The target is a Rieske domain-containing protein from Devosia: MGGLAAAGAFAGLGGTALAAAPDAMPPQVGDFLVSPAGSTPLTPDSIKLDSKPFEAVAMSPDGVVRNAEYENTVLLLRYDPATLPAETAAKSAEGVLGYTIICTHAGCPLSDTLKSKLLACDCHGSRFDPTKNGEVAHGPAVRKLPQLGLGIKDGQLVVAEAFDSRVGGDMMGEDDR

The starting design is a 67-residue minibinder: MREETYRERFLRLIREHPEFAKGFKNERLIRLFRPGGKGELFSEEEMEKIYKSMKKALERWKEMKKQ

Predicted starting complex, target first:
Amino acid sequence: MGGLAAAGAFAGLGGTALAAAPDAMPPQVGDFLVSPAGSTPLTPDSIKLDSKPFEAVAMSPDGVVRNAEYENTVLLLRYDPATLPAETAAKSAEGVLGYTIICTHAGCPLSDTLKSKLLACDCHGSRFDPTKNGEVAHGPAVRKLPQLGLGIKDGQLVVAEAFDSRVGGDMMGEDDR
Amino acid sequence: MREETYRERFLRLIREHPEFAKGFKNERLIRLFRPGGKGELFSEEEMEKIYKSMKKALERWKEMKKQ
Repeated sequence: MGGLAAAGAFAGLGGTALAAAPDAMPPQVGDFLVSPAGSTPLTPDSIKLDSKPFEAVAMSPDGVVRNAEYENTVLLLRYDPATLPAETAAKSAEGVLGYTIICTHAGCPLSDTLKSKLLACDCHGSRFDPTKNGEVAHGPAVRKLPQLGLGIKDGQLVVAEAFDSRVGGDMMGEDDR
Repeated sequence: MREETYRERFLRLIREHPEFAKGFKNERLIRLFRPGGKGELFSEEEMEKIYKSMKKALERWKEMKKQ
């Protein structure tokens, strides 16, 4: 083995970045949505129309519930699709919309109740409009709430599109104050 | 032994619960809220709200995982 290729190519370099453990991964395309303690896929009818956010997590098609990290929690809300802007309805599954539970300002968890029909962070008063794809309605948050695209497979909710931006707060990054 | 500030309680909560607070273990957020960080702009009252909101969410999450 006089070749220099042997010096750097061995299995020790198989340390390509490992994906998180399956239960610690964020929602993936093709995942079902379940209640955090359950493993039965939710349907659109599991989510009451015009109600408070339903807390859910993703479950892989092979049954791994992704509940190891709180930041991967999803808030589900349901509206009549005919009342939604077309671009919001396009992200929904029979009017069910999915958002991260993590505020984009400082990374606080969102409230388990709507305030003035908005997703609400109690830490600094940020508000996000769930009928406008999580657009910031009231700061200090600046970035829209990360959102899943939802679909239906065999009558059950599925993730059709992963979160559209990084889950987490931005305080240190883009607004260096 | 003096009382912890709410900023100190928040940082301890993040360090003690890595799986809950992975988004809060972002090096930028930790640097922001420690002494000397730009999070010094948050008053103790604001930090109290942040800490209490986070602790409530942790308690909800622990309850959800038990079921």

The site is mostly loops. It includes an acidic and aromatic stretch at E69, Y70 and E71, with E55 on a nearby strand, a largely nonpolar patch from A106 to P109, the pair C123 and H124, and a segment containing M171 and M172. Nothing here has been made or assayed, so all structures and binding outcomes are computed. Each mutant is built on and compared with the incumbent, the best design up to that point.

The first mutant is K22E, at a helix 2 lysine that forms a salt bridge with target E69. It is predicted to perform worse than the starting design, and no reliable binding mode emerges. The likely cause is an acid facing another acid where there had been an ion pair.

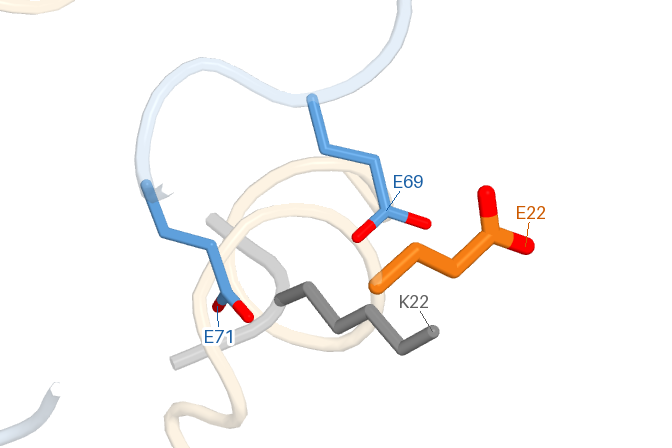
K22E overlaid on the earlier pose near target E69 and E71, with the old side chain gray, the new one orange and target residues blue. In every panel, a dashed line is a polar contact in that particular model; only those that persist from model to model count as bonds in the text.

L32V shortens a helix 3 leucine that rests on target M171. With it in place, the binder is predicted to bind better, and it becomes the incumbent. Valine makes no lasting contact, but the binder repositions, bringing its L29 against target A106 and its Q67 against target A37. The gain may come from that repositioning more than from valine itself.

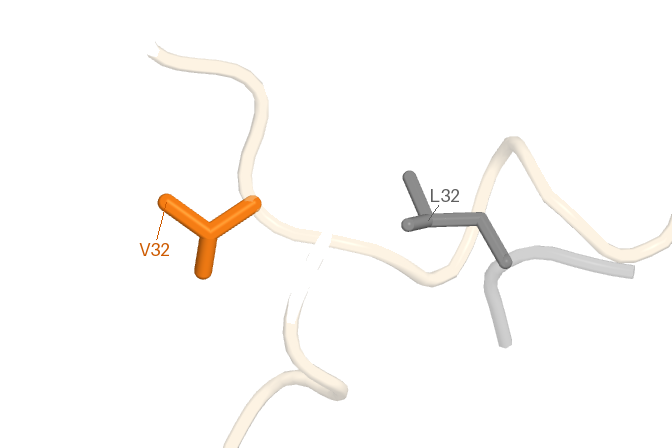
L32V, with the old binder overlaid on the new pose and no target residue near enough to draw.

E27T/M64Q replaces a helix 2 glutamate with no regular partner and a helix 4 methionine lying against target P36 and E55. The result is a tighter predicted binder, and both changes are kept. T27 sits against target I102 and G107 and makes a backbone hydrogen bond with G169. Q64 keeps the P36 contact and hydrogen-bonds to target E55 and T73. The pose also moves, pairing the backbones of binder G23 and target E71 and giving binder K25 a salt bridge to E69. Both new side chains seem suited to their surroundings, but their contributions cannot be separated.

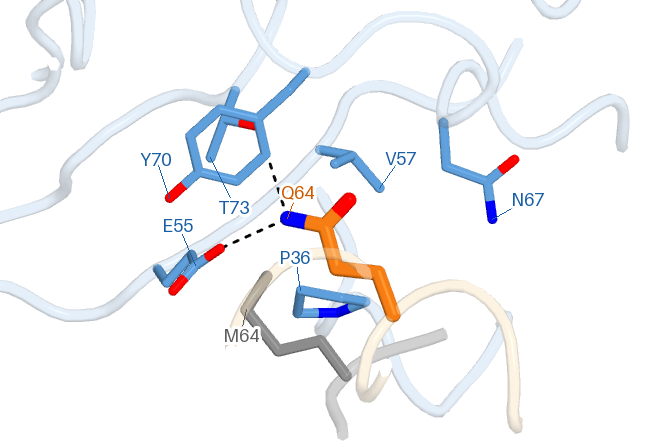
M64Q among target P36, E55, Y70 and T73.

R28H alters a loop arginine that touches target M171 and hydrogen-bonds to the E174 backbone, while lying near the similarly charged R166. The model says this greatly weakens the interface. Histidine only grazes target A106 and M171, and the binder shifts, losing its G23–E71 and K25–E69 links to the target. Arginine's reach apparently outweighs any repulsion from R166.

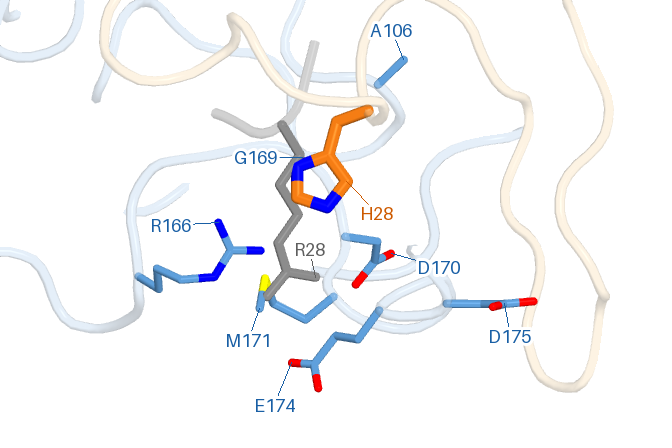
R28H near target A106, R166, M171 and E174.

F24L replaces the helix 2 ring that now lies against target Y70, I102 and P109. Predicted binding falls sharply. Leucine touches only target G107, and the same two links go as the pose moves. A smaller aliphatic group probably cannot span the three nonpolar partners.

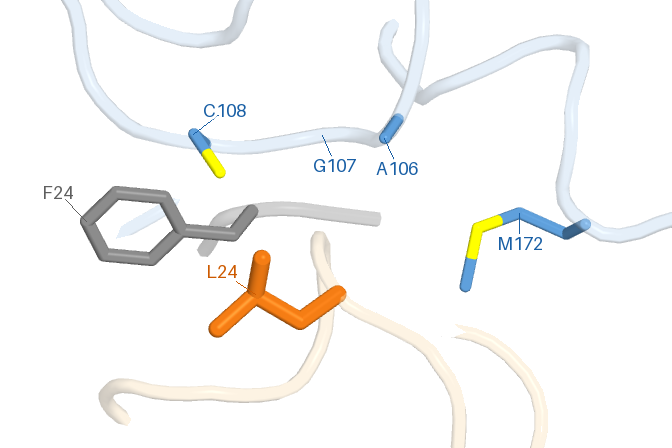
F24L by target A106, G107, C108 and M172, with the old binder overlaid on the new pose.

K25Y/R31K changes the lysine paired with target E69, along with a helix 3 arginine that only brushes target D175 and D176. This form is predicted to perform far worse than the incumbent. Y25 finds no stable partner, K31 skims target M171 and M172, and binder G23 and N26 lose backbone hydrogen bonds to E71. The missing salt bridge is a reasonable suspect, though either change could contribute.

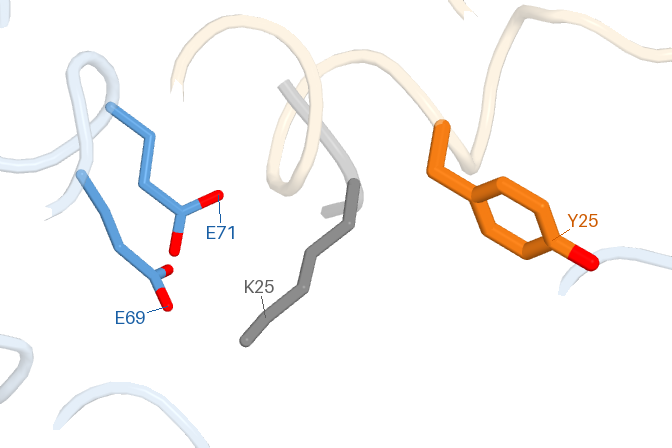
K25Y beside target E69 and E71.

F24Y/Q67L adds a hydroxyl to the ring on target Y70, I102 and P109, and replaces the terminal glutamine touching target A37. With both in place, the binder is expected to bind worse. L67 retains its contact, whereas Y24 moves to target G107 and M172 and hydrogen-bonds to the G107 backbone. The hydroxyl may be a poor match for the ring's former nonpolar seat, although it is not tested alone.

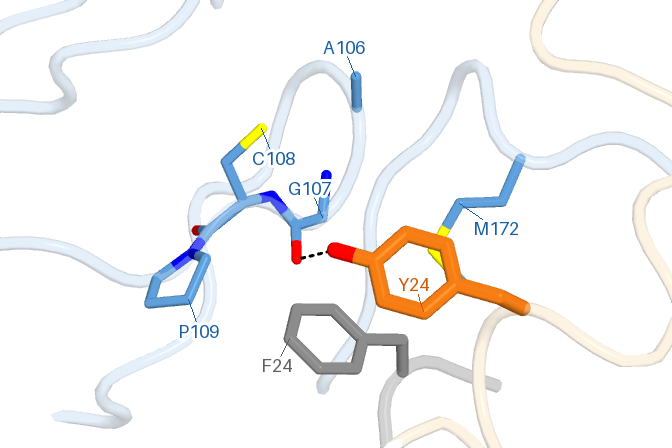
F24Y near target G107, P109 and M172, with the old binder overlaid on the new pose.

F24Y/L29E combines the same ring change with an acid in place of the helix 3 leucine covering target G107 and C108. It gives a much looser predicted binder. Y24 again leaves the phenylalanine's partners, this time hydrogen-bonding to the target A106 backbone, while E29 trades the leucine's packing for a backbone hydrogen bond to target D175. Charge is probably unwelcome on this patch, but the two changes share the outcome.

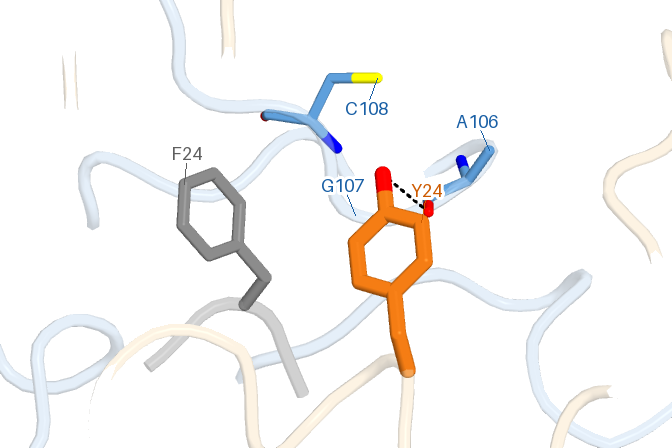
F24Y near target A106, G107 and C108, with the old binder overlaid on the new pose.

S53M enlarges a helix 4 serine that hydrogen-bonds to the backbone of target P109. In the model the interface is much weaker, with no dependable placement of the binder. Methionine cannot make that bond and may be too bulky so near the target's main chain.

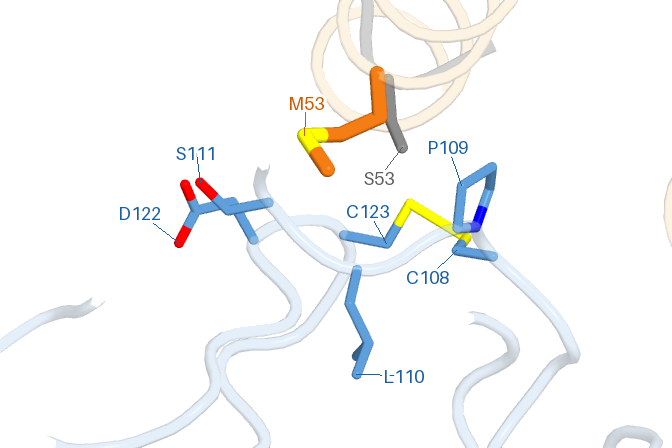
S53M near target P109, L110, S111 and C123.

R28F/R60I replaces two arginines. Binder R28 reaches target M171 and E174, while R60, on helix 4, forms a salt bridge with target E55, hydrogen-bonds to Y70 and the L110 backbone, and touches D112. Predicted binding drops steeply, and no convincing complex forms. Neither hydrophobic replacement can supply the polar contacts, though the loss cannot be assigned to one position.

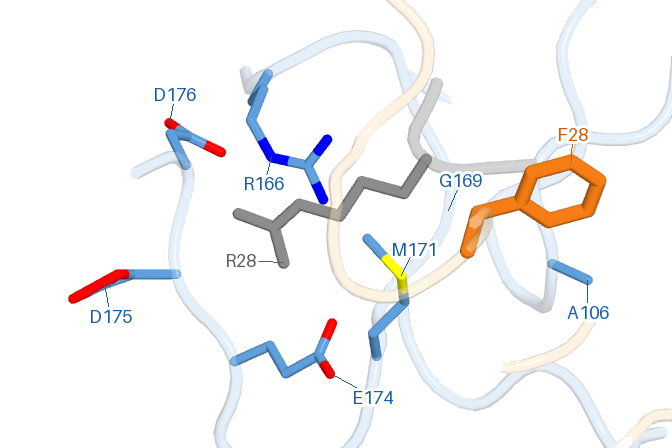
R28F overlaid on the earlier pose near target R166, M171 and E174.

R60K changes only the arginine at target E55, Y70, L110 and D112. This form is predicted to perform on a par with the incumbent, which stays. Lysine gives up the hydrogen bonds to Y70 and L110 but forms salt bridges with both E55 and D112. A long, positive side chain seems to be the main requirement between these acids.

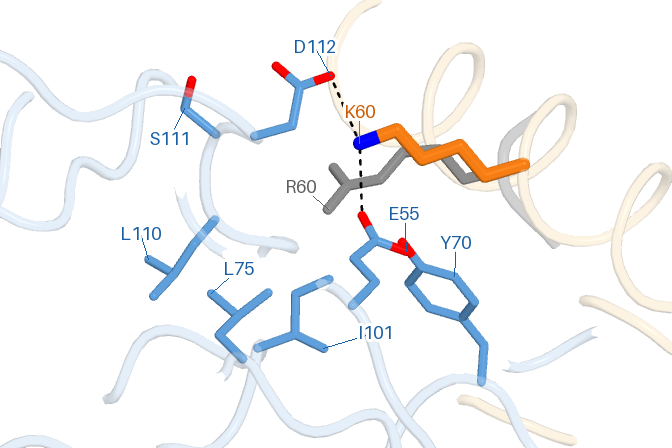
R60K among target E55, Y70, L110 and D112.

K49L replaces a helix 4 lysine lying along target C123. With it in place, the binder is predicted to bind far worse. Leucine makes only glancing contact with target D122 and C123, and in the shifted pose binder F24 comes away from Y70 and P109. A branched, uncharged group may fit poorly beside D122, but the local contacts do not explain so large a loss.

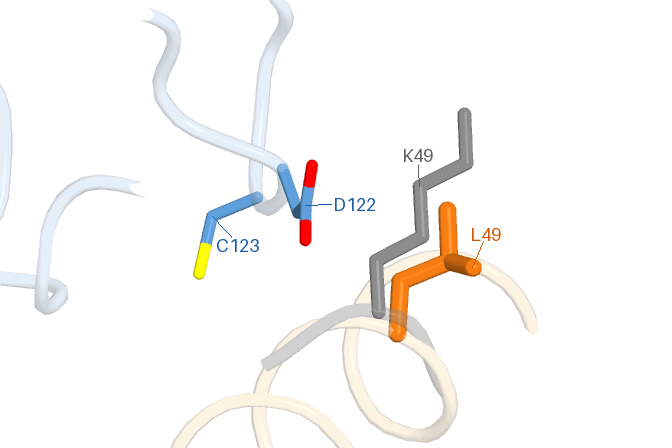
K49L beside target D122 and C123.

R28S puts a small polar residue in place of the arginine at target M171 and E174. It yields a far looser predicted binder with no trustworthy pose. Like the histidine result, this suggests that the position needs length, positive charge or both.

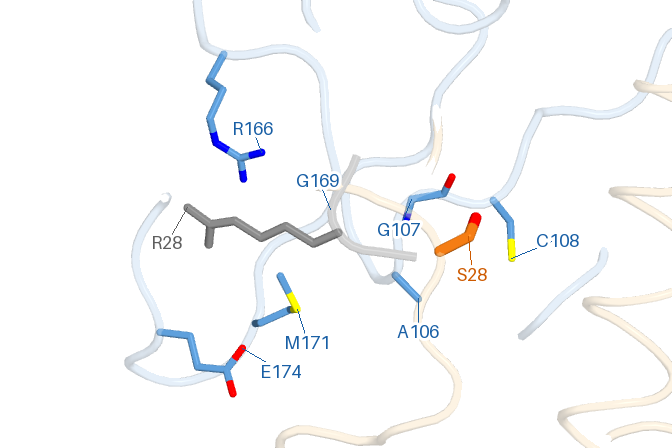
R28S overlaid on the earlier pose near target R166, M171 and E174.

V32L restores the original leucine where valine scarcely reaches target M171. The model says this greatly strengthens the interface, and the mutant becomes the incumbent. Leucine settles against M171, although binder S53 loses its hydrogen bond to P109 and K25 loses its packing against E69. The opposite change helped earlier, before E27T/M64Q and the accompanying movement. The extra length evidently pays in the present arrangement, so the preference seems to depend on the pose.

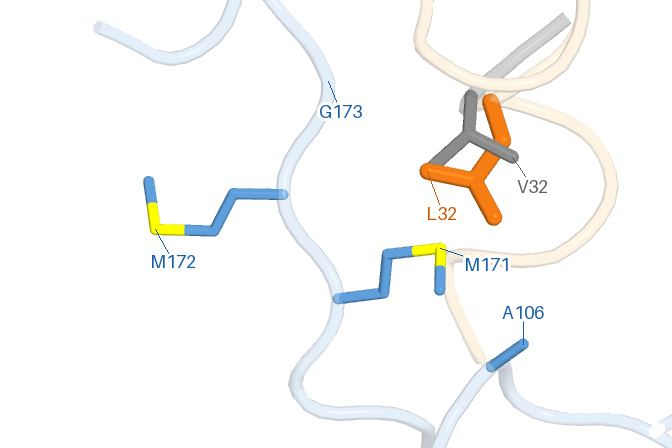
V32L near target A106, M171 and M172.

L32A cuts that leucine on target M171 back to a methyl group. Predicted binding weakens. Alanine has no persistent contact, and binder K38 also lets go of M171. In this background, both alanine and valine appear too short to cover the methionine.

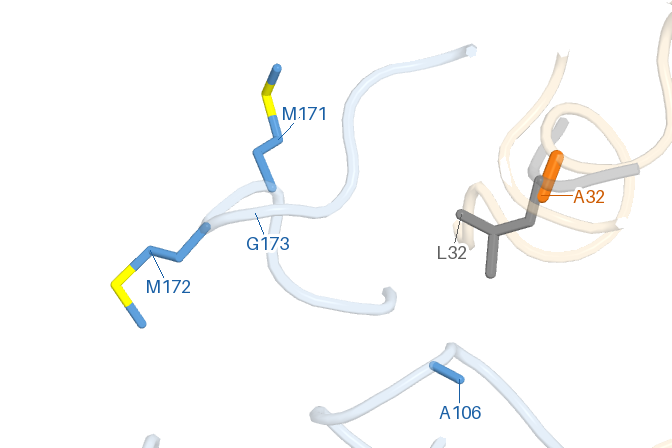
L32A near target A106, M171 and M172.

K25F replaces the lysine that pairs with target E69 and makes a backbone hydrogen bond to E71. This form is predicted to perform worse than the incumbent. The ring only brushes E71. As a single change, it supports the inference that this acidic stretch prefers a positive charge to an aromatic group.

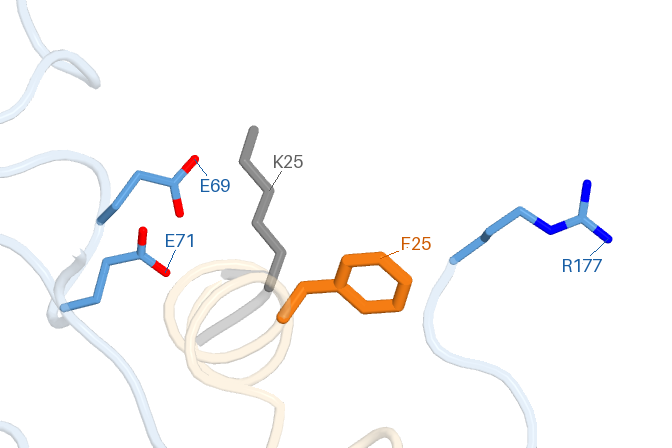
K25F near target E69, E71 and R177.

P35L/A57D changes a loop proline with no regular target contact and a helix 4 alanine nestled against target Y70 and P109. The binder is expected to bind far worse, and its placement is unresolved. Burying an aspartate against two rings is likely costly, though removing the proline could also disturb the binder's loop.

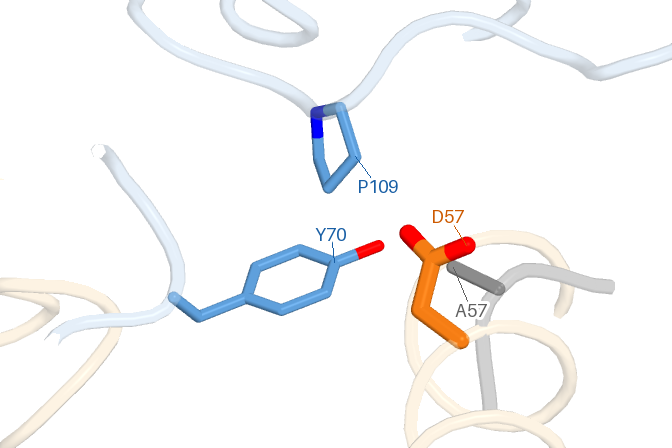
A57D beside target Y70 and P109.

L29V shortens the leucine spread over target A106, G107 and C108. The result is a looser predicted binder. Valine keeps G107 and C108 but meets A106 through a backbone hydrogen bond, and binder R28 loses its packing against target R166. Binder S53 regains its bond to P109, yet the reduced nonpolar coverage probably matters more.

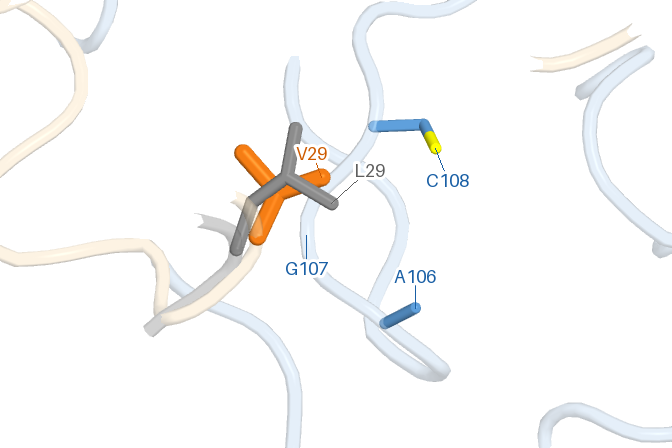
L29V against target A106, G107 and C108.

The best design overall is the one produced by V32L. With position 32 back to leucine, it differs from the start only by E27T/M64Q. It is predicted to bind far better than the start, and its interface is modelled with confidence.

Its sequence is: MREETYRERFLRLIREHPEFAKGFKNTRLIRLFRPGGKGELFSEEEMEKIYKSMKKALERWKEQKKQ

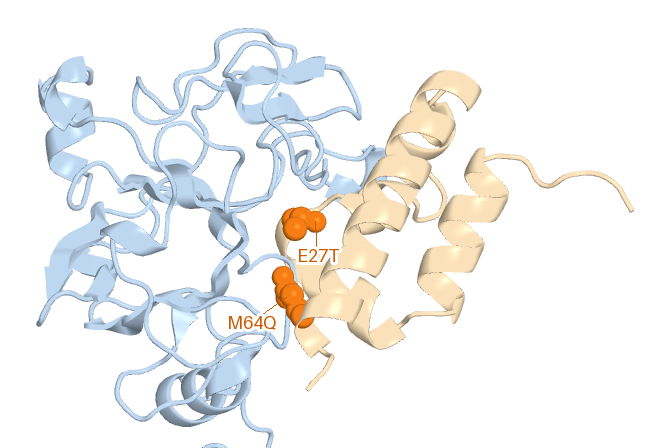
The final complex, with the target pale blue, the binder pale orange and the side chains that differ from the start as orange spheres.

For this target, the predictions favor close nonpolar coverage with positive charges facing the acids. On the binder, that means phenylalanine at 24 against target Y70, I102 and P109, leucine at 29 over A106 to C108, and, in the final pose, leucine at 32 on M171. They favor lysine at 25 for target E69 and either arginine or lysine at 60 for E55 and D112. Binder T27 and Q64 are supported as a pair, and the backbone pairing of G23 with target E71 is worth preserving, since many mutants predicted to be weaker lose it. Arginine at 28 and lysine at 49 are best kept, although their contacts only partly explain why. Positions 53 and, less certainly, 57 should stay small beside target P109. The predictions argue against an acid facing E69, aromatic residues at 25, shorter side chains at 24, 28 and 29, and probably any added hydroxyl or charge on the nonpolar patch.